Fitting a helical minibinder to a bacterial globin domain

A surface that mixes oily side chains with charged ones poses a chemical problem: a binder must cover the nonpolar patches without stranding polar groups away from water. The largely helical site considered here, on a globin domain-containing protein from a Planctomycetaceae bacterium, was such a surface. All structures and changes in binding were computed predictions, with nothing measured at the bench.

Target sequence: MDISASVPAIMSSKGCIIERFYDRMFAEHPELRRHFTNRDMRIQASMLTVALASVEAYYSHHFPATEHYLKVLGNRHFHEGVRPEDYPKFQTALLETLEDFFGDQWQPDLARQWKEALELAVQTMLEGYHKVYTM

Starting minibinder, 87 residues: NKKKKEFEEAIEEFKQFAKSMAKIVKEIAKDEGLTDEEFKEFVKEASEDLKDVFKYAMEEFGENSDELDEILEEFLEEFMNLVFKDQ

Predicted complex (target, then binder):
Amino acid sequence: MDISASVPAIMSSKGCIIERFYDRMFAEHPELRRHFTNRDMRIQASMLTVALASVEAYYSHHFPATEHYLKVLGNRHFHEGVRPEDYPKFQTALLETLEDFFGDQWQPDLARQWKEALELAVQTMLEGYHKVYTM
Amino acid sequence: NKKKKEFEEAIEEFKQFAKSMAKIVKEIAKDEGLTDEEFKEFVKEASEDLKDVFKYAMEEFGENSDELDEILEEFLEEFMNLVFKDQ
């Protein structure tokens, strides 16, 4: 199974992957809770699922609109006080969550592709840290 | 006319992104079993993302253009029609 084939399973997980990701991340890095306010976590999980589909799409196809989306997300993280050093914490928790979810299907090729996709996405988001939007 | 071609290409790329977003939003909402109120909030947040992506992508073609505002409104309306179609 390659990264593109894994996205439908993530999108149909009924938020399970995203809930496990938040649980793991906050258990390992409790201080990160401040970046995820007391909002409706179901909506936040839904939006993160959209973001994951976009990470794969950008990795696989390099669509300019997907690049723009990642930079928009990065700019929002900057304004929320997310630091560049926080991203490896997100990446590790997410990769561990995907590994647990896919089990035996988490073969070396799939693991490598998600690691590369997330590295590319983080680099792209950090480029959005300095972008100014006109409202 | 180079700027016109680049402008039309950027608009087309945004159209494709918005259609993809609508499909993804509907798929996620169905699988997660969102209530009507949760779905409306999800769509609202996704539409805000589309607005920001549009502004980011169009920045080089003009700031505060009434034409760009009208185009954005049309695309957001189309996005809303797509996500609520066949609900």

Each round mutated the best design so far, the incumbent, and compared the variant with it.

Round 1 changed Y to F at position 56, in the binder's second helix, and predicted affinity decreased. Both rings lay against target H68, K71, V72, K131 and Y133, but only tyrosine could hydrogen-bond to K71. Giving up that bond for nothing in return probably explained the loss, and the incumbent stayed.

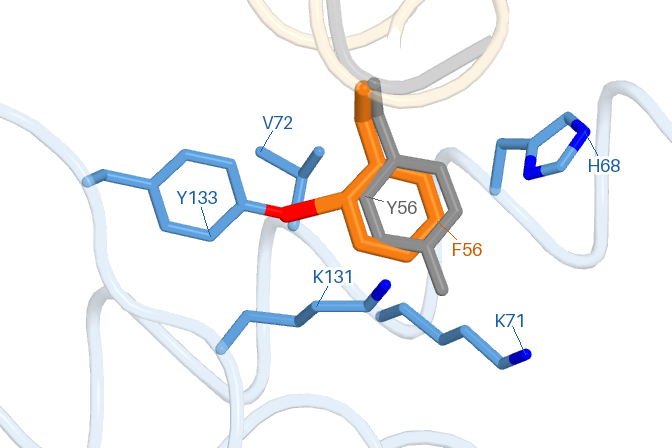
Y to F at position 56, with the old side chain gray, the new one orange, and target H68, K71, V72, K131 and Y133 blue. These views use one predicted model apiece and draw its polar contacts as dashes; the text goes by what most predictions agree on, which may be fewer bonds.

Round 2 tried I to F at position 24, in the first helix, and predicted binding was about the same. The ring kept isoleucine's contacts with target M11 and V50 and also reached A53. This nonpolar patch seemed to accept extra bulk without rewarding it, and isoleucine was retained.

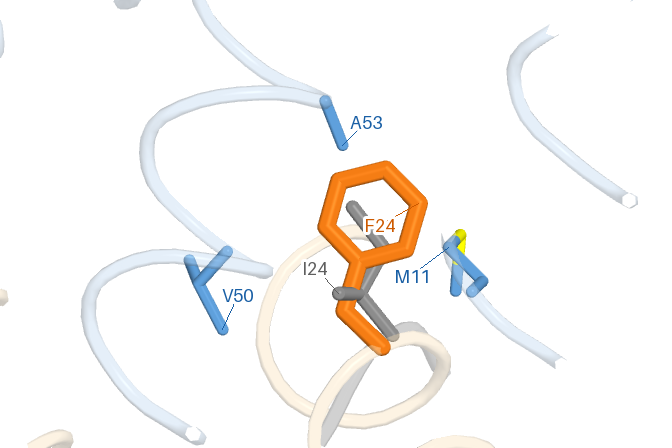
I to F at position 24, beside target M11, V50 and A53.

Round 3 paired L to I at position 34 with E to H at position 48, and the variant ranked lower. Binder L34, in a loop, had only grazed target R42 and S46, as second-helix E48 had target R76. The variant could not be placed reliably, leaving the cause unclear, and it was dropped.

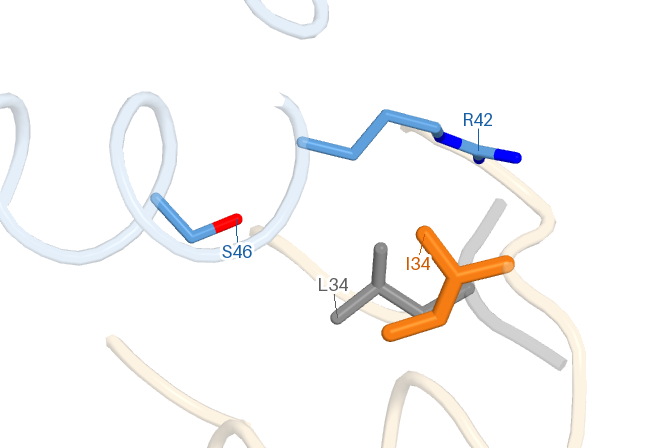
L to I at position 34, near target R42 and S46.

In round 4, F to Y at position 42 made predicted binding far weaker. This second-helix phenylalanine had rested on target S46, M47 and V50. No dependable structure emerged for tyrosine, but a hydroxyl is costly to bury without a partner and may have suited this mostly nonpolar patch poorly. Phenylalanine stayed.

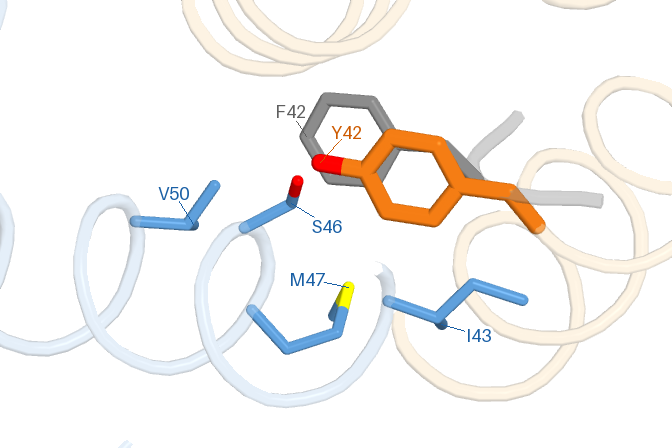
F to Y at position 42, with target I43, S46, M47 and V50.

Round 5 combined F to K at position 42 with V to Y at position 53, and predicted affinity decreased sharply. Binder V53, also in the second helix, had touched target Y69. Lysine may have brought charge against target M47 and V50, or tyrosine may have crowded Y69, but the variant's placement was too uncertain to tell. Neither was kept.

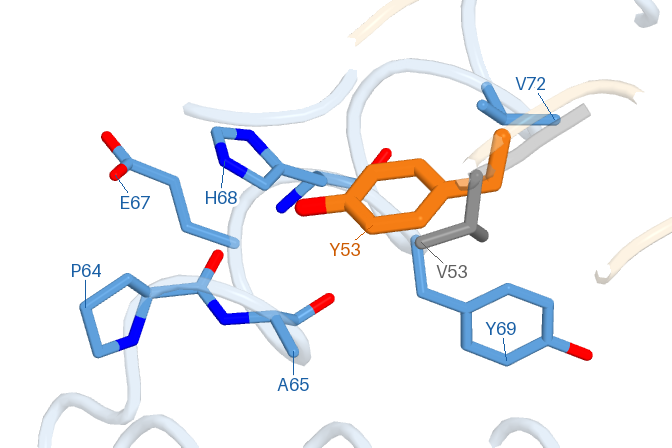
V to Y at position 53, overlaid on the earlier design's pose, with target P64, A65, E67, H68, Y69 and V72.

Round 6 changed E to R at position 13, and the design ranked lower. The first-helix glutamate had leaned on target P64. A longer, positive side chain perhaps fitted less well there, although no trustworthy arrangement was found to support this. The incumbent held.

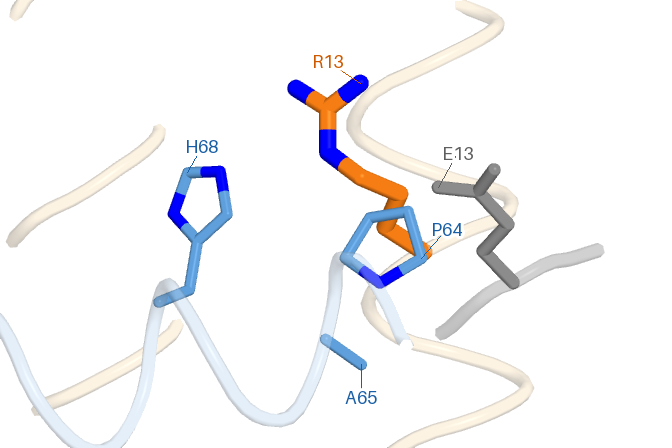
E to R at position 13, near target P64, A65 and H68.

Round 7 changed E to Q at position 38, in the second helix, and predicted affinity increased. Glutamate had formed a salt bridge with target R42 but also sat near the negative D40. Neutral glutamine only brushed target D40, R42 and I43, suggesting that relief from repulsion outweighed the lost bridge. This variant became the incumbent.

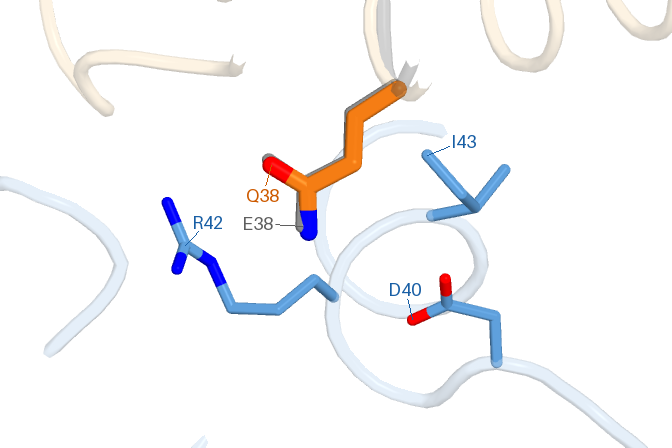
E to Q at position 38, with target D40, R42 and I43.

In round 8, K to Y at position 55 gave stronger predicted binding. The second-helix lysine had lain against target M135, whereas tyrosine made no persistent contact with the target. The contacts did not explain the gain, but the mutation was carried forward.

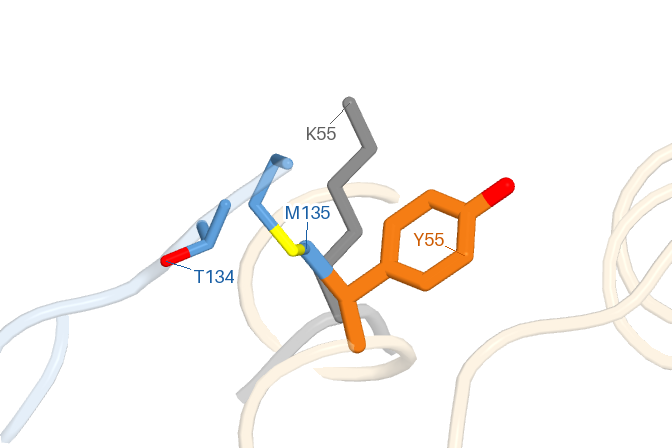
K to Y at position 55, near target T134 and M135.

Round 9 tried I to L at position 28, in the first helix, and the ranking was essentially unchanged. Leucine kept target S46 and T49 and exchanged V50 for M11. Elsewhere, the backbone of binder G33 gained a hydrogen bond to target R42, while binder D31 lost one to the backbone of target K14. Such trades apparently cancelled, and isoleucine stayed.

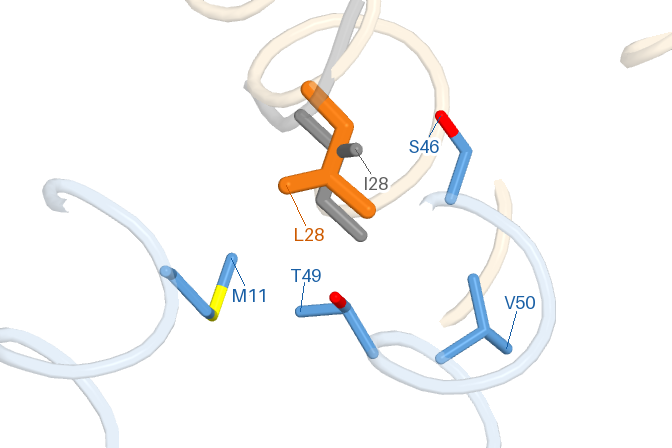
I to L at position 28, against target M11, S46, T49 and V50.

Round 10 paired E to L at position 32 with Y to L at position 56, and the variant ranked higher. In the first helix, L32 gave up glutamate's hydrogen bond to target S46 and its contacts with K14 and G15, settling against A45 and S46 while keeping a backbone bond to R42. Binder L56 touched target H68, K71 and Y133, but no longer V72 or K131.

Meanwhile, binder E45 gained a salt bridge to target R39, and binder D49 lost its hydrogen bond to target Y69. Leucine at position 32 may have been cheaper to bury than a charge, but neither mutation was tested alone. Both entered the incumbent.

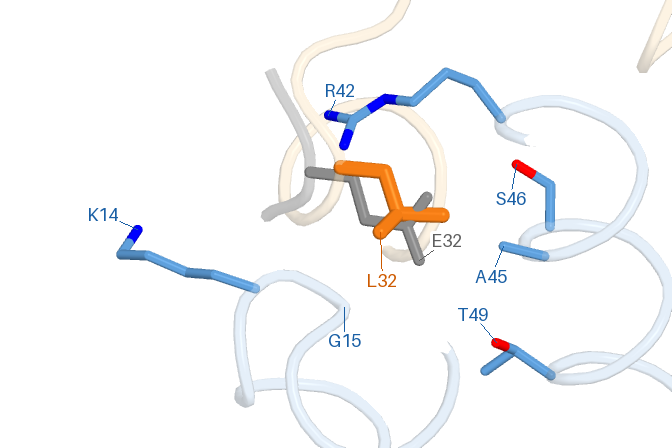
E to L at position 32, with target K14, G15, R42, A45, S46 and T49.

Round 11 combined D to Y at position 31 with L to Q at position 34, and predicted binding was much weaker. First-helix D31 had hydrogen-bonded to the backbone of target K14 and G15; tyrosine still touched S12 and K14 but lost those bonds. Binder Q34 traded leucine's packing against target R42 for a hydrogen bond to S46. Either loss could have mattered, and the pair was discarded.

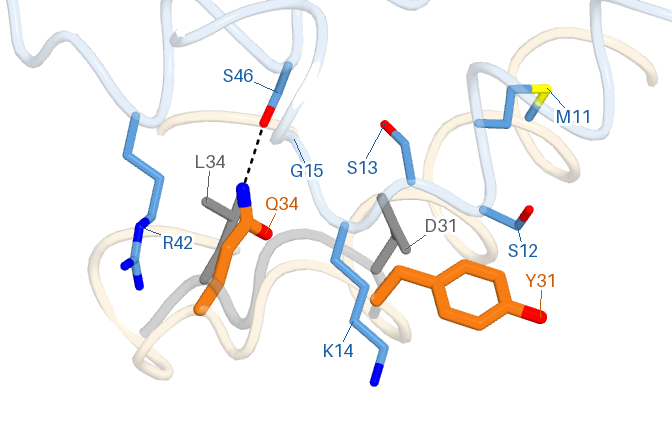
D to Y at position 31 and L to Q at position 34, with target M11 through G15, R42 and S46.

Round 12 changed L to D at position 34, and predicted affinity decreased steeply. Aspartate formed a salt bridge with target R42, where leucine had simply packed, and binder Q38 lost a hydrogen bond it had by then formed with target D40. The new ion pair probably failed to repay the cost of shedding water and losing leucine's fit. Leucine remained.

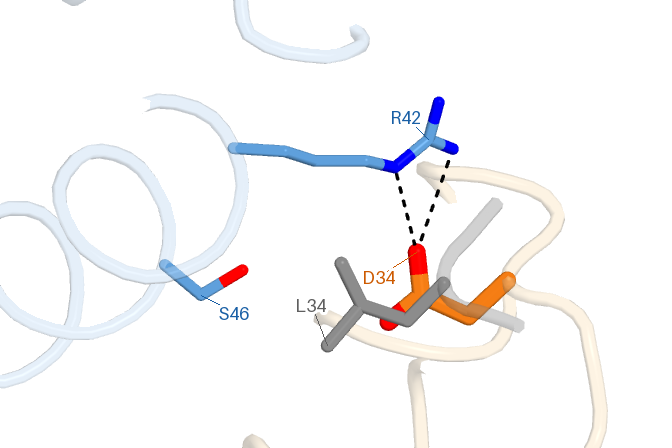
L to D at position 34, beside target R42 and S46.

In round 13, E to R at position 13 together with D to A at position 49 ranked far lower. Arginine still touched target P64 but lost glutamate's hydrogen bond to the A65 backbone. In the second helix, alanine kept contact with target Y69 but could not replace aspartate's salt bridge to R76. Both polar losses plausibly contributed, and the incumbent stood.

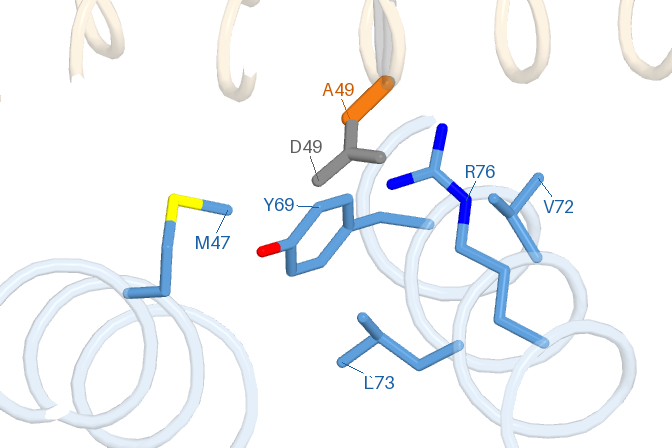
D to A at position 49, with target M47, Y69, V72, L73 and R76.

Round 14 tried E to T at position 45, in the second helix, and predicted affinity held about level. Threonine preserved the contact with target M47 but lost the salt bridge to R39, suggesting that this bridge was worth little. The mutation was not adopted.

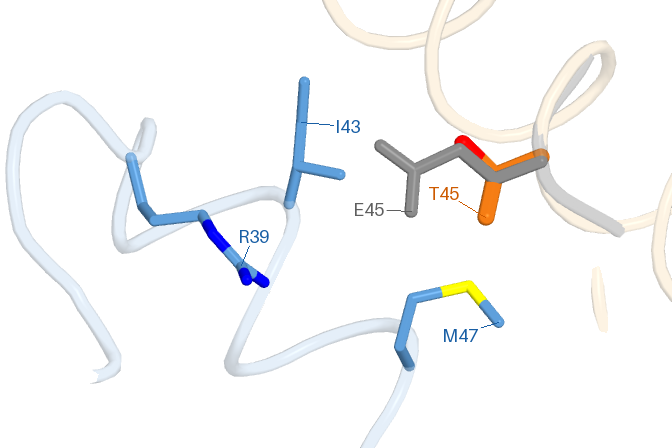
E to T at position 45, near target R39, I43 and M47.

Round 15 paired E to D at position 13 with D to N at position 52, and predicted binding was stronger. The shorter acid kept its contacts with target P64 and A65, including the backbone hydrogen bond. Second-helix N52 stayed on target V72 and added M135, while binder M21 reached target Y69. The added packing may have helped, though the credit could not be divided. Both mutations were kept.

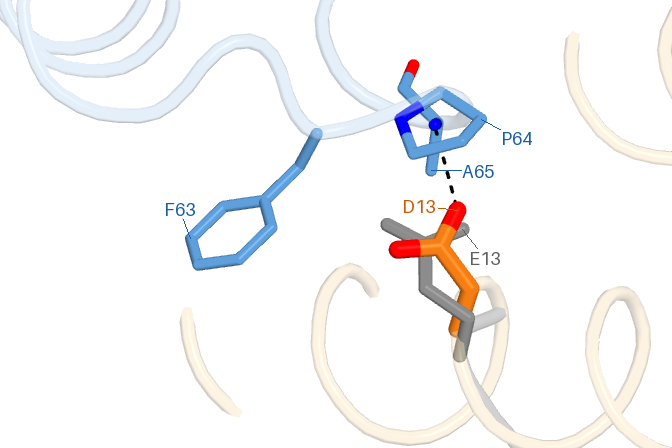
E to D at position 13, beside target F63, P64 and A65.

Round 16 combined F to Y at position 14 with D to T at position 49, and the design ranked far lower. First-helix F14 had scarcely reached target A65, whereas tyrosine met P64 and A65 and hydrogen-bonded to H68. However, binder D13 lost its packing there, and T49 lacked the salt bridge to target R76. As in round 13, losing that bridge was a plausible but unisolated cause. Neither mutation was retained.

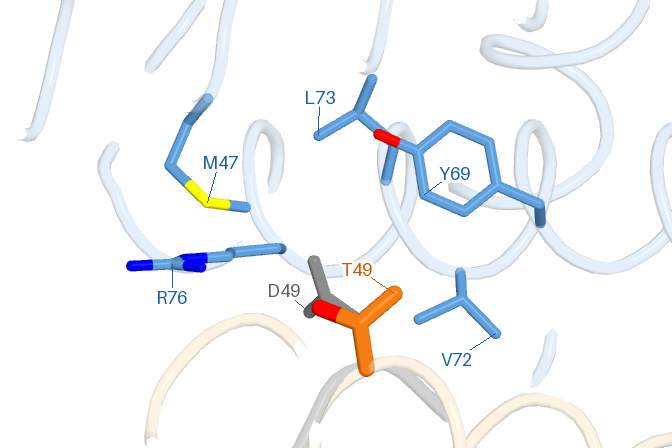
D to T at position 49, with target M47, Y69, V72, L73 and R76.

In round 17, L to R at position 34 and E to K at position 45 greatly decreased predicted affinity. Arginine lost leucine's contact with target R42, perhaps through repulsion, while lysine lay along target I43 and M47. Binder M21 and I28 also came away from target V50, suggesting a wider loosening. The incumbent was unchanged.

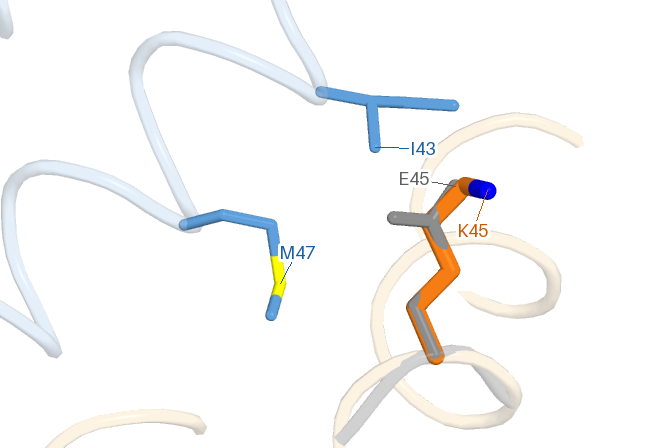
E to K at position 45, against target I43 and M47.

Round 18 paired A to Y at position 46 with A to N at position 57, both in the second helix, and predicted binding was weaker. Binder A46 had only skimmed target M47, whereas tyrosine reached V50 and Y69; asparagine added a hydrogen bond to target H68. Yet binder D13 lost its hold on target P64 and A65, so the larger side chains may have shifted the binder. Both alanines stayed.

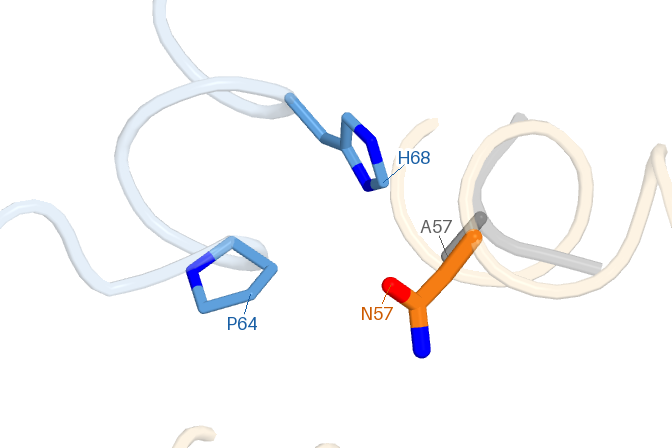
A to N at position 57, near target P64 and H68.

The best design overall was the incumbent from round 15, which ranked far higher than the start and had a confidently predicted interface. Its new residues were D13, L32, Q38, N52, Y55 and L56.

Final sequence: NKKKKEFEEAIEDFKQFAKSMAKIVKEIAKDLGLTDEQFKEFVKEASEDLKNVFYLAMEEFGENSDELDEILEEFLEEFMNLVFKDQ

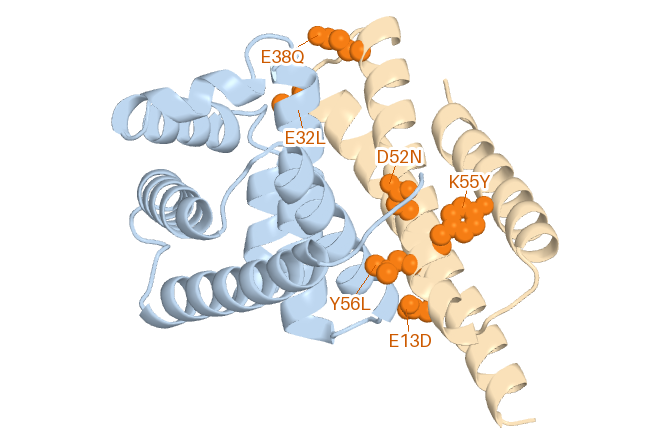
The whole final complex, with the target pale blue, the binder pale orange and side chains that differ from the start as orange spheres.

The predictions favored a nonpolar center, with binder M21, I24, I28 and F42 covering the region around target M11, M47 and V50, and binder F17 and V53 against target Y69. Positions 24 and 28 tolerated the hydrophobic alternatives tried, but position 42 did best as phenylalanine, where even an added hydroxyl was costly. Leucine was preferred at position 34, beside target R42, since every variant replacing it ranked lower.

Around that center, the predictions favored an acid at position 13 for the backbone of target A65, aspartate at 31 for the backbone of target K14, and aspartate at 49 for target R76, although the last two were changed only alongside other mutations. Neutral glutamine suited position 38 near target D40, and tyrosine suited position 55 for reasons the contacts did not reveal. Binder L32 with L56, and D13 with N52, were favored as pairs. The changes to avoid were polar or charged side chains at positions 34 and 42, arginine at 13, and added bulk that made new contacts at the expense of established ones.